# Nanobody substitutions against a Bacillales FeS cluster biogenesis protein

Target sequence: MFIVTTAAKMELQNRLNSTELKRYIRLQMRKSCFMKVKLTLEESIQPNDTEVTLDEMHFIIDQGECHYFNQKTLDFLPDTTGFKQFEII

Starting nanobody (VHH): EVQLVESGGGVVQPGRSLRLSCAASGFTVSDNNHSWVRQAPGKGLEWIGDIRVNGNTDYNPSLKSLVTISRDDSTNTLYLQMNSLRAEDTAIYYCAKESPDELLEYDLWGKGTLVTVSS

Predicted complex (target, then binder):
């Protein structure tokens, strides 16, 4: 289980409210380097997914990756260039 | 042909205002989130702000008082209004379209328009 900050919740809800078909938020760890998270909006759950419901948002995570998110915090913060990013802390 | 085309750049005196345009073709601008981004000579990219499908905007805090992003759905065009221009605002200005699926990934960029702030 992981925690979602108010900033991340607000940003995700804004994006979910802009689409009626894509109700699931996929969490993935990017494989290229360090623990950088990738978020994708999807219409359906896949066979090996685990669903986690937090704050009325439906997250989906491949079963093999669930351990990466245990006791983590999903936040939404600006980087040094001003671009805001989702981060797992 | 899916594209974004920026225009409105040029040489402008310090203290003046300038409005940049970003014309979209091949897709509906109001169905997507869009960002304005700039790159000053010899520097990296700097995010200016975005406009969301619902019309809400967000801005780089360092620029928030100087810029306004807007959208005209009837002409399928995005705008960047810049006020009180300074020499450090000299840059190539880009508009970009966010991916509909992968959050905060930009899958389409314009070629950019050059703004030179010079006295």
């Amino acid at each position: 289980m992981f925690i979602v900050t108010t900033a991340a919740k607000m940003e995700l809800q804004n994006r979910l409210n802009s689409t009626e078909l894509k109700r699931y938020i996929r969490l993935q760890m990017r494989k290229s380097c360090f623990m950088k998270v990738k978020l994708t909006l999807e219409e359906s759950i896949q066979p090996n997914d685990t669903e986690v419901t937090l704050d009325e948002m439906h997250f989906i995570i491949d079963q093999g990756e669930c351990h990466y998110f245990n006791q983590k915090t999903l936040d939404f913060l600006p980087d040094t260039t001003g671009f805001k990013q989702f981060e797992i802390i | 042909e899916v594209q974004l085309v920026e225009s409105g750049g040029g040489v402008v005196q310090p203290g003046r205002s300038l409005r940049l345009s970003c014309a979209a073709s091949g897709f509906t601008v109001s169905d997507n989130n869009h960002s304005w981004v700039r790159q000053a000579p010899g520097k990296g990219l700097e995010w200016i702000g975005d406009i969301r499908v619902n019309g809400n905007t967000d801005y780089n805090p360092s620029l928030k008082s100087l810029v306004t992003i807007s959208r005209d759905d009837s002409t399928n065009t995005l705008y960047l209004q810049m006020n009180s221009l300074r020499a450090e605002d000299t840059a190539i200005y880009y508009c970009a379209k966010e991916s509909p699926d992968e959050l905060l990934e930009y899958d389409l960029w314009g070629k950019g328009t050059l703004v030179t702030v010079s006295s």

The target was an FeS cluster biogenesis domain-containing protein from Bacillales, possibly a single domain of it. The site comprised helical residues (E11, L12, N14, R15), strand residues (K38 to L41, F76, G82 to F86) and loop residues (R30, T81). All structures and outcomes here were computed rather than measured.

At the start, the binder's CDR3 loop made backbone hydrogen bonds with target L39 and L41, while its framework lay against target F83. Substitutions always refer to the binder, and numbering is sequential along each chain, with no antibody scheme. Each candidate was built from and compared with the running best, which changed only where substitutions were carried forward.

## Candidate 1

The substitutions were L to Y at position 104 and Y to N at position 106, both in CDR3. L104 had rested against target R15, F76, Q85 and F86, and Y106 against target F83.

The modelled interface deteriorated, and the binder could not be placed reliably. Crowding at 104 or loss of the aromatic ring at 106 could have been responsible.

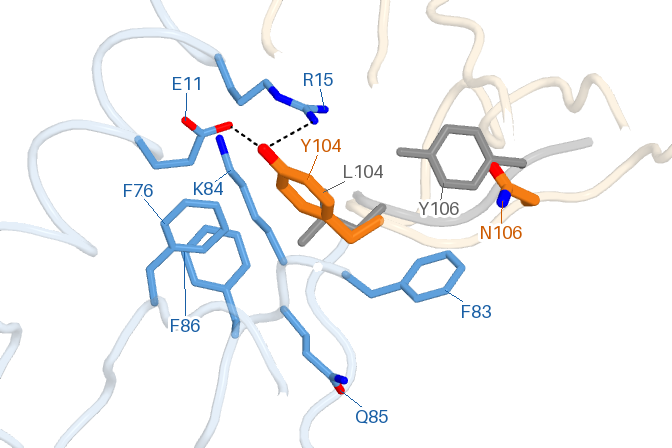
L to Y at 104 and Y to N at 106 near target R15, F76 and F83, with old side chains gray, new ones orange and target residues blue. Throughout, dashed lines are the polar contacts of just the one model drawn; the text follows the consensus of the predictions, so the two can differ.

## Candidate 2

This candidate combined L to I at position 103 with E to H at position 105. In CDR3, L103 had contacted target R15, L39, L41 and F86, while E105 formed a salt bridge with target R30.

The pair was predicted to be harmless but brought no gain and was not kept. I103 preserved leucine's contacts, including the backbone hydrogen bond to target L39. H105 found no steady partner, suggesting that the salt bridge was dispensable.

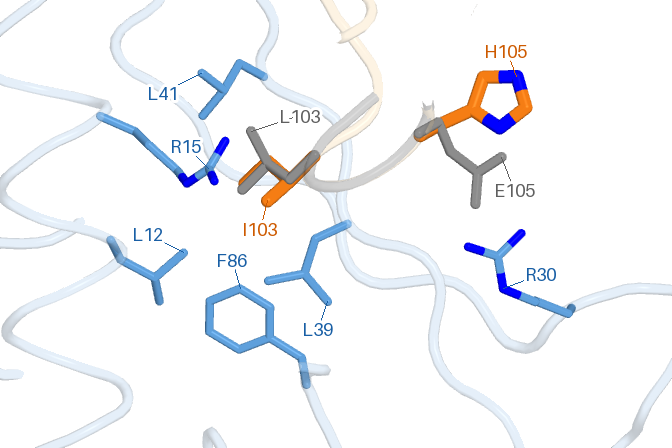
L to I at 103 and E to H at 105, with target R15, R30, L39, L41 and F86.

## Candidate 3

Next came N to Q at position 56 in CDR2 and E to Q at position 102 in CDR3. N56 had no lasting target contact; E102 had formed salt bridges with target R30 and K38 and leaned on the latter.

The modelled interface improved, and both substitutions were carried forward. Q102 stayed against target K38 without the salt bridges, Q56 grazed target N14, and binder D101 gained packing against target K22. A neutral amide may cost less to withdraw from water than a carboxylate.

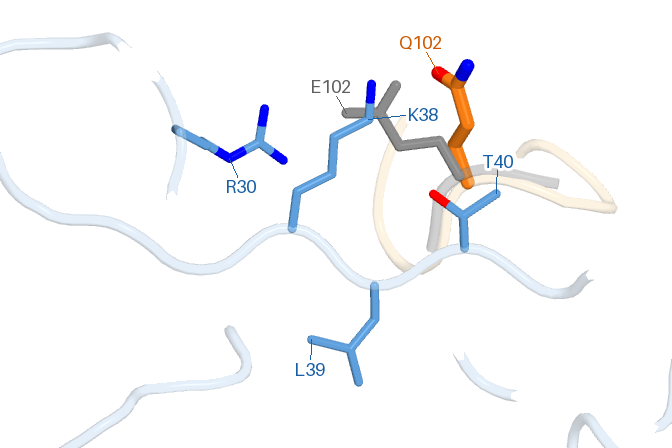
E to Q at 102, beside target R30 and K38.

## Candidate 4

N to E at position 33 in CDR1 accompanied L to E at position 104. N33 had only brushed target R15, while L104 lay against target F76, Q85 and F86.

This was computed to be strongly unfavorable, and no dependable binding arrangement emerged. A charge beside two phenylalanines was plausibly costly, although E33 may have contributed.

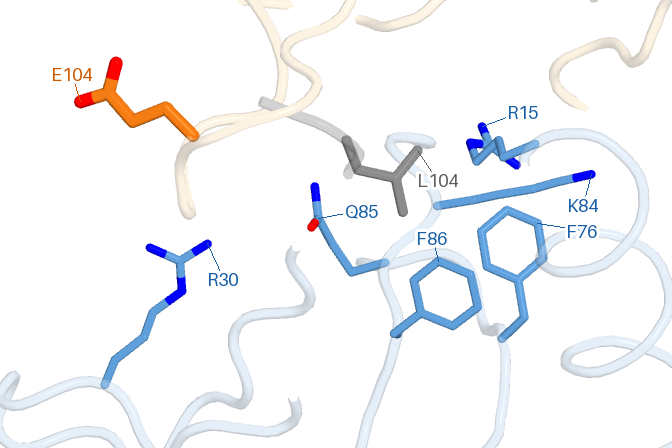
L to E at 104, overlaid on the earlier pose near target F76, Q85 and F86.

## Candidate 5

The sole substitution was Q to E at position 102, where glutamine had rested on target K38.

The reversal was predicted to be harmful. Salt bridges to target R30 and K38 returned, while binder W47 lost its packing against target K84. This isolated a preference for glutamine over glutamate, perhaps because the ion pairs did not repay the cost of partly burying a charge.

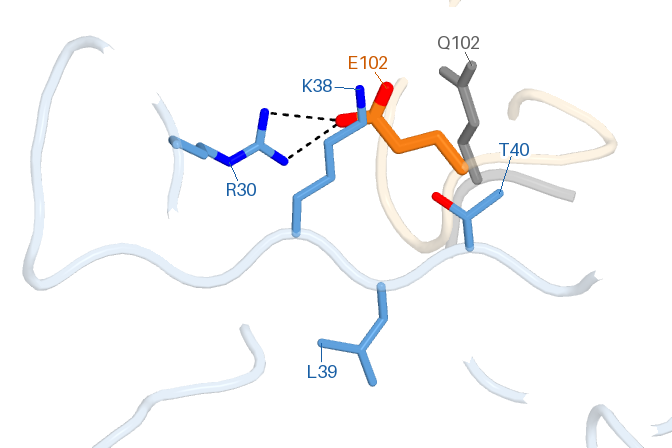
Q to E at 102, with target R30 and K38.

## Candidate 6

Here R to Y at position 52 in CDR2 was paired with E to S at position 98 in CDR3. Both old residues had formed salt bridges, R52 with target E11 and E98 with target R15.

The modelled interface deteriorated sharply, leaving the binder's placement uncertain. Removing both links probably loosened its hold on the helix, though their effects could not be separated.

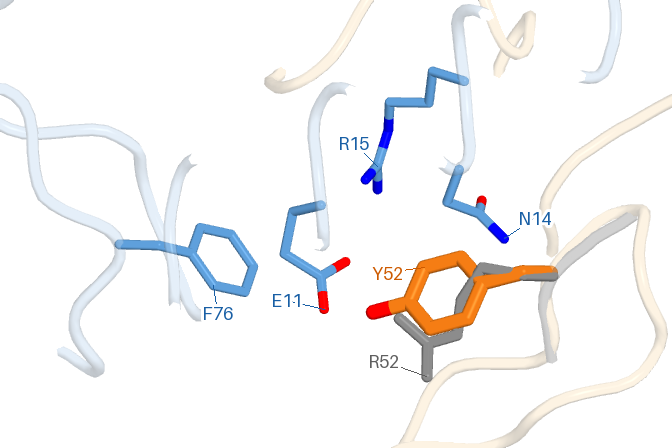
R to Y at 52, overlaid on the earlier pose near target E11, N14 and R15.

## Candidate 7

The substitutions were N to Y at position 33 and P to D at position 100 in CDR3. N33 had lightly touched target R15, and P100 target K22 and L41.

Together they were computed to be unfavorable. Y33 hydrogen-bonded to target N14 and lay against R15, while D100 only skimmed target K22. Binder D101 lost its salt bridge and packing with that lysine, and binder W47 its packing with target K84. Replacing proline may have unsettled CDR3 enough to outweigh the new contacts.

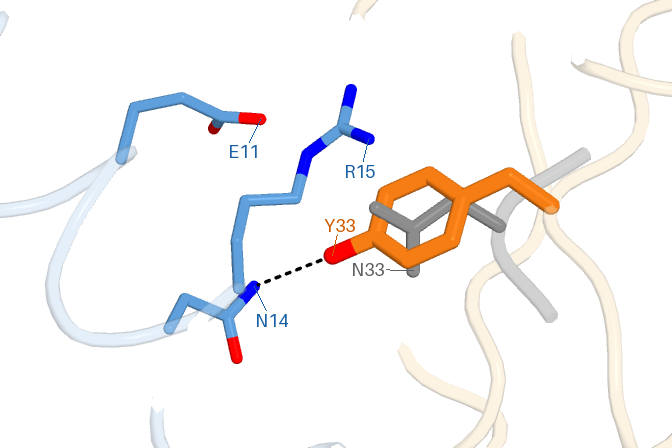
N to Y at 33, beside target N14 and R15.

## Candidate 8

This candidate carried only N to I at position 33, where asparagine had made marginal contact with target R15.

The substitution was predicted to be helpful and joined the running best. Both I33 and binder L104 now pressed against target R15. Arginine has a hydrocarbon stem beneath its charged tip, which probably suited the nonpolar isoleucine.

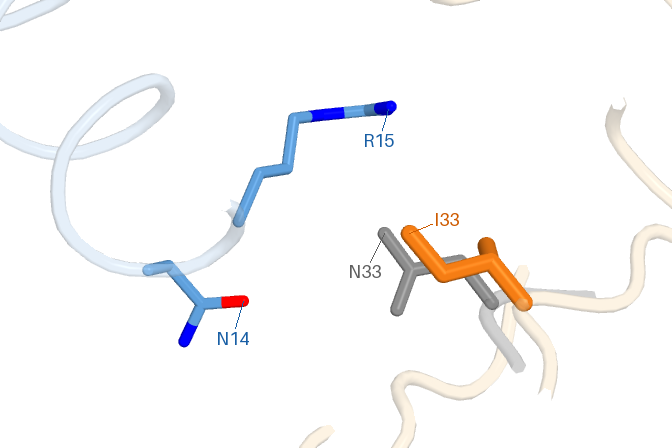
N to I at 33, with target N14 and R15.

## Candidate 9

R to W at position 52 came with L to I at position 104. R52 had paired with target E11 and hydrogen-bonded to N14, close to the like charge of target R15. L104 had contacted target R15, F76, Q85 and F86.

The combination was computed to be highly unfavorable, with no trustworthy bound arrangement. Tryptophan could not replace the salt bridge, and isoleucine's branching near the backbone may also have fitted poorly.

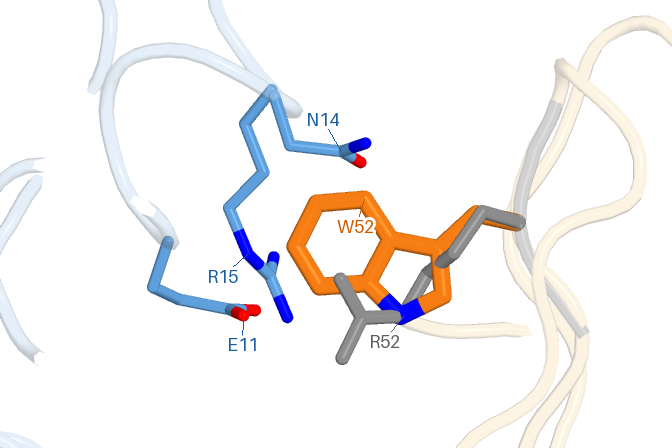
R to W at 52, overlaid on the earlier pose beside target E11, N14 and R15.

## Candidate 10

The substitutions were I to Q at position 33 and L to D at position 103. Both old residues had touched target R15, and L103 also nestled against target L39, L41 and F86.

The modelled interface deteriorated severely, and its contacts could not be assigned confidently. Aspartate probably suited the hydrophobic patch much less than leucine or isoleucine had, but losing I33 may also have mattered.

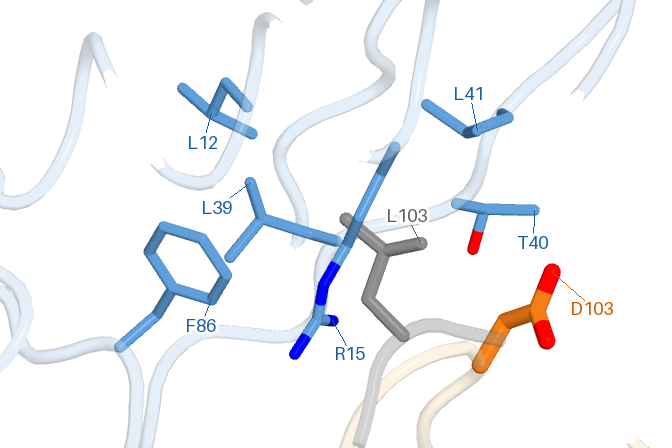
L to D at 103, among target R15, L39, L41 and F86.

## Candidate 11

This candidate joined P to N at position 100 with L to I at position 104. P100 had just reached target L41; L104 had sat against target R15, F76, Q85 and F86.

The pair was predicted to be very harmful, and the binder's position was unresolved. A second setback involving I104 cast suspicion on its shape, although neither candidate isolated it.

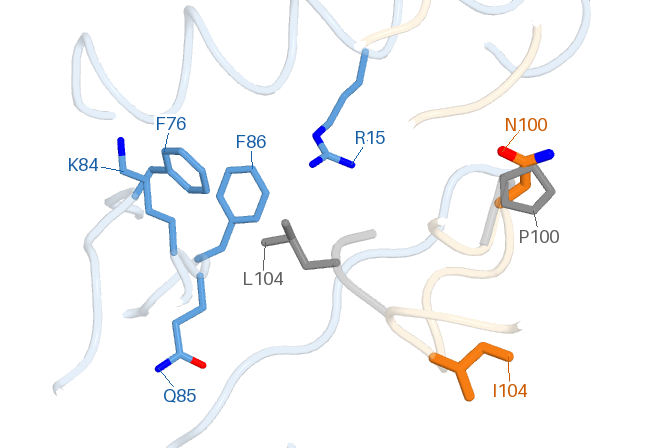
L to I at 104 and P to N at 100, overlaid on the earlier pose with target R15, F76 and F86.

## Candidate 12

N to Q at position 54 in CDR2 accompanied Q to L at position 102. N54 had grazed target N14, and Q102 had lain along target K38.

The result was computed to be unfavorable. Q54 hydrogen-bonded to the backbone of target N17 and L102 remained against target K38, so the contacts did not explain the decline.

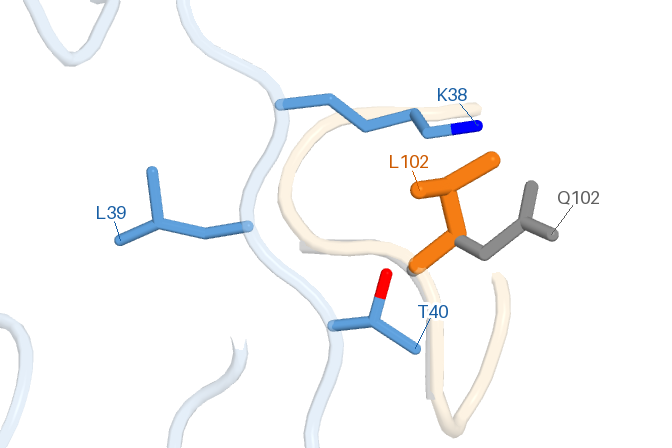
Q to L at 102, near target K38, L39 and T40.

## Candidate 13

Next were E to Q at position 98 and D to T at position 101, both in CDR3. E98 had formed a salt bridge with target R15, and D101 a backbone-to-backbone hydrogen bond with target L41.

The modelled interface improved, and both entered the running best. Q98 hydrogen-bonded to target R15, and T101 kept the backbone bond. Shedding two charges while retaining polar contacts may have eased burial, though neither substitution could be credited alone.

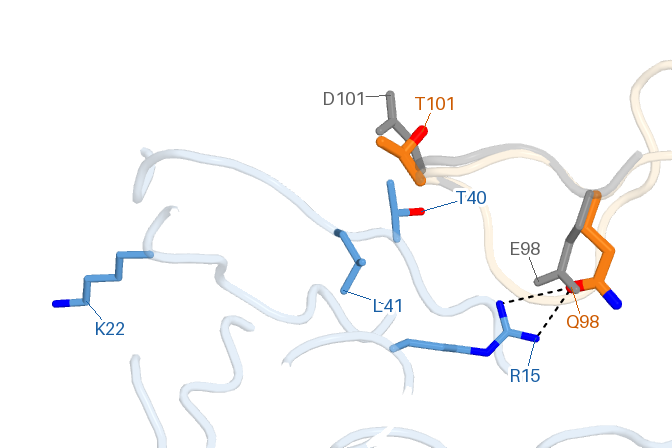
E to Q at 98 and D to T at 101, with target R15, K22 and L41.

## Candidate 14

The single substitution was T to V at position 101, whose backbone had bonded to that of target L41.

It was computed to be neutral, so threonine stayed. Valine kept the bond and added packing against target L41, suggesting that the backbone mattered more here than threonine's hydroxyl.

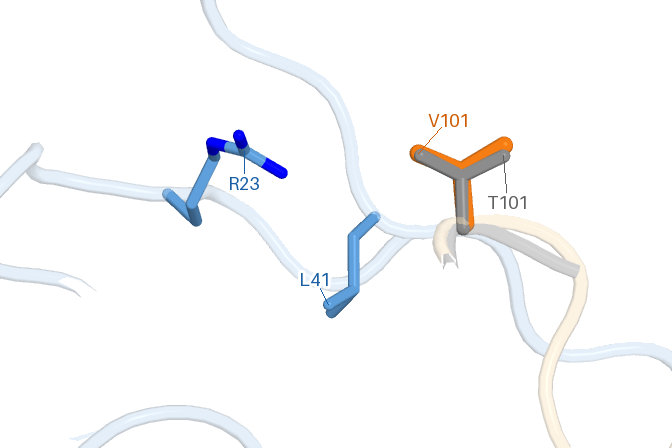
T to V at 101, beside target R23 and L41.

## Candidate 15

E to G at position 105 replaced a residue that had formed a salt bridge with target R30.

Glycine was predicted to be very harmful, and no reliable complex emerged. Because histidine had been tolerated without that bridge in candidate 2, added loop flexibility or lost side-chain bulk was a likelier cause than lost charge.

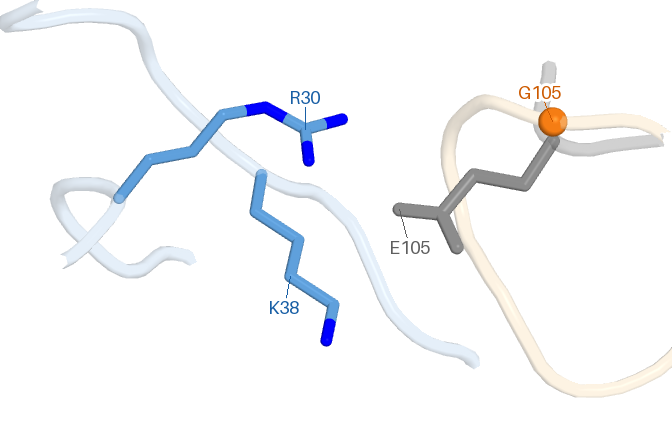
E to G at 105, overlaid on the earlier pose near target R30 and K38.

## Candidate 16

P to I at position 100 was combined with L to S at position 104. P100 had brushed target L41, while L104 contacted target R15, F76, Q85 and F86.

The modelled interface fared about the same, and neither was retained. I100 still only grazed target L41. S104 met target F83 and Q85 and hydrogen-bonded to the backbone of target K84. Binder Q98 gained packing with target F83 as binder V37 and L45 lost theirs, and binder W47 lost packing with target K84. The new contacts may have offset the losses, so leucine was not indispensable in this pairing.

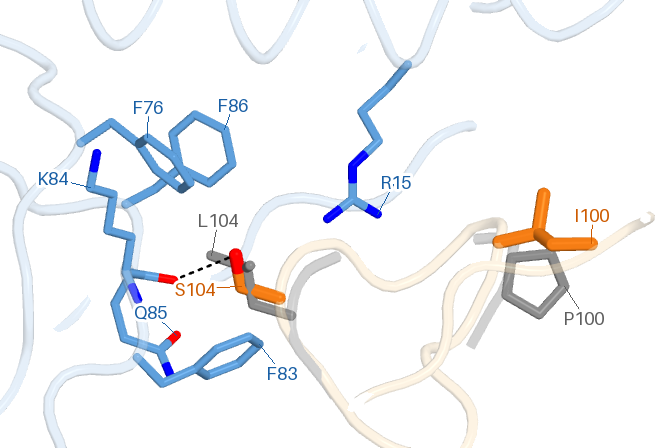
L to S at 104 and P to I at 100, with target F83, K84 and Q85.

## Candidate 17

R to Q at position 52 was made alone. Arginine had bridged to target E11 and hydrogen-bonded to target N14, near target R15.

The substitution was computed to be strongly unfavorable. Q52 kept the hydrogen bond but lost the salt bridge, suggesting that attraction to target E11 outweighed any repulsion from target R15.

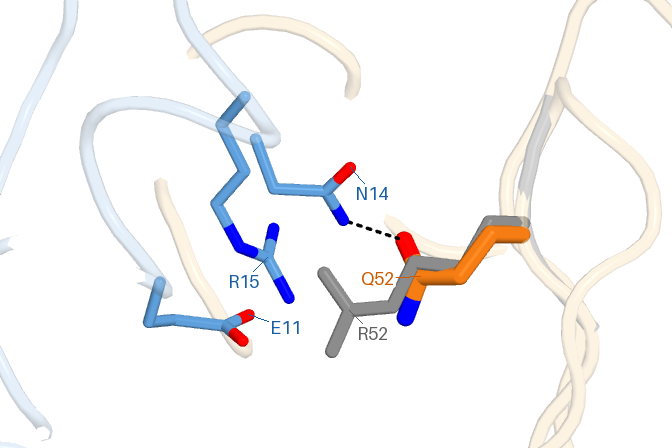
R to Q at 52, beside target E11, N14 and R15.

## The overall best design

Candidate 13 gave the overall best sequence: EVQLVESGGGVVQPGRSLRLSCAASGFTVSDNIHSWVRQAPGKGLEWIGDIRVNGQTDYNPSLKSLVTISRDDSTNTLYLQMNSLRAEDTAIYYCAKQSPTQLLEYDLWGKGTLVTVSS

It carried N to I at position 33, N to Q at 56, E to Q at 98, D to T at 101 and E to Q at 102. Its modelled interface was far better than the starting one and was predicted with moderate confidence.

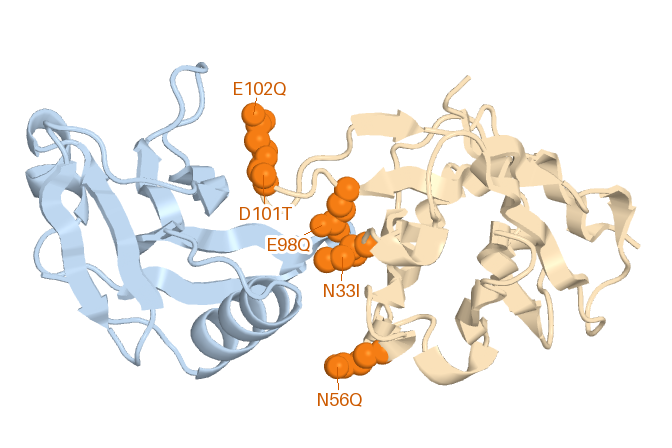
The final complex, with the target pale blue, the binder pale orange and side chains that differ from the start as orange spheres.

## What this target wants from a binder

The predictions favored a nonpolar center: leucine or isoleucine at binder position 103 against target L39, L41 and F86, isoleucine at 33 against target R15, and leucine at 104 against target F76 and F86. Serine at 104 was tolerated alongside I100. The backbones of 101 and 103 paired with the target strand. Binder V37, L45, W47 and Y106 gathered around target F83, and binder D58 bridged to target K84, though none of these was tested alone.

Charge was favored selectively. Arginine at 52 was strongly preferred opposite target E11, whereas glutamine beat glutamate at 102, and neutral residues at 98 and 101 were favored as a pair.

The predictions argued against removing R52 or placing glycine at 105. Less certainly, because they came with other substitutions, acidic residues at 103 or 104 and tyrosine or isoleucine at 104 were also disfavored.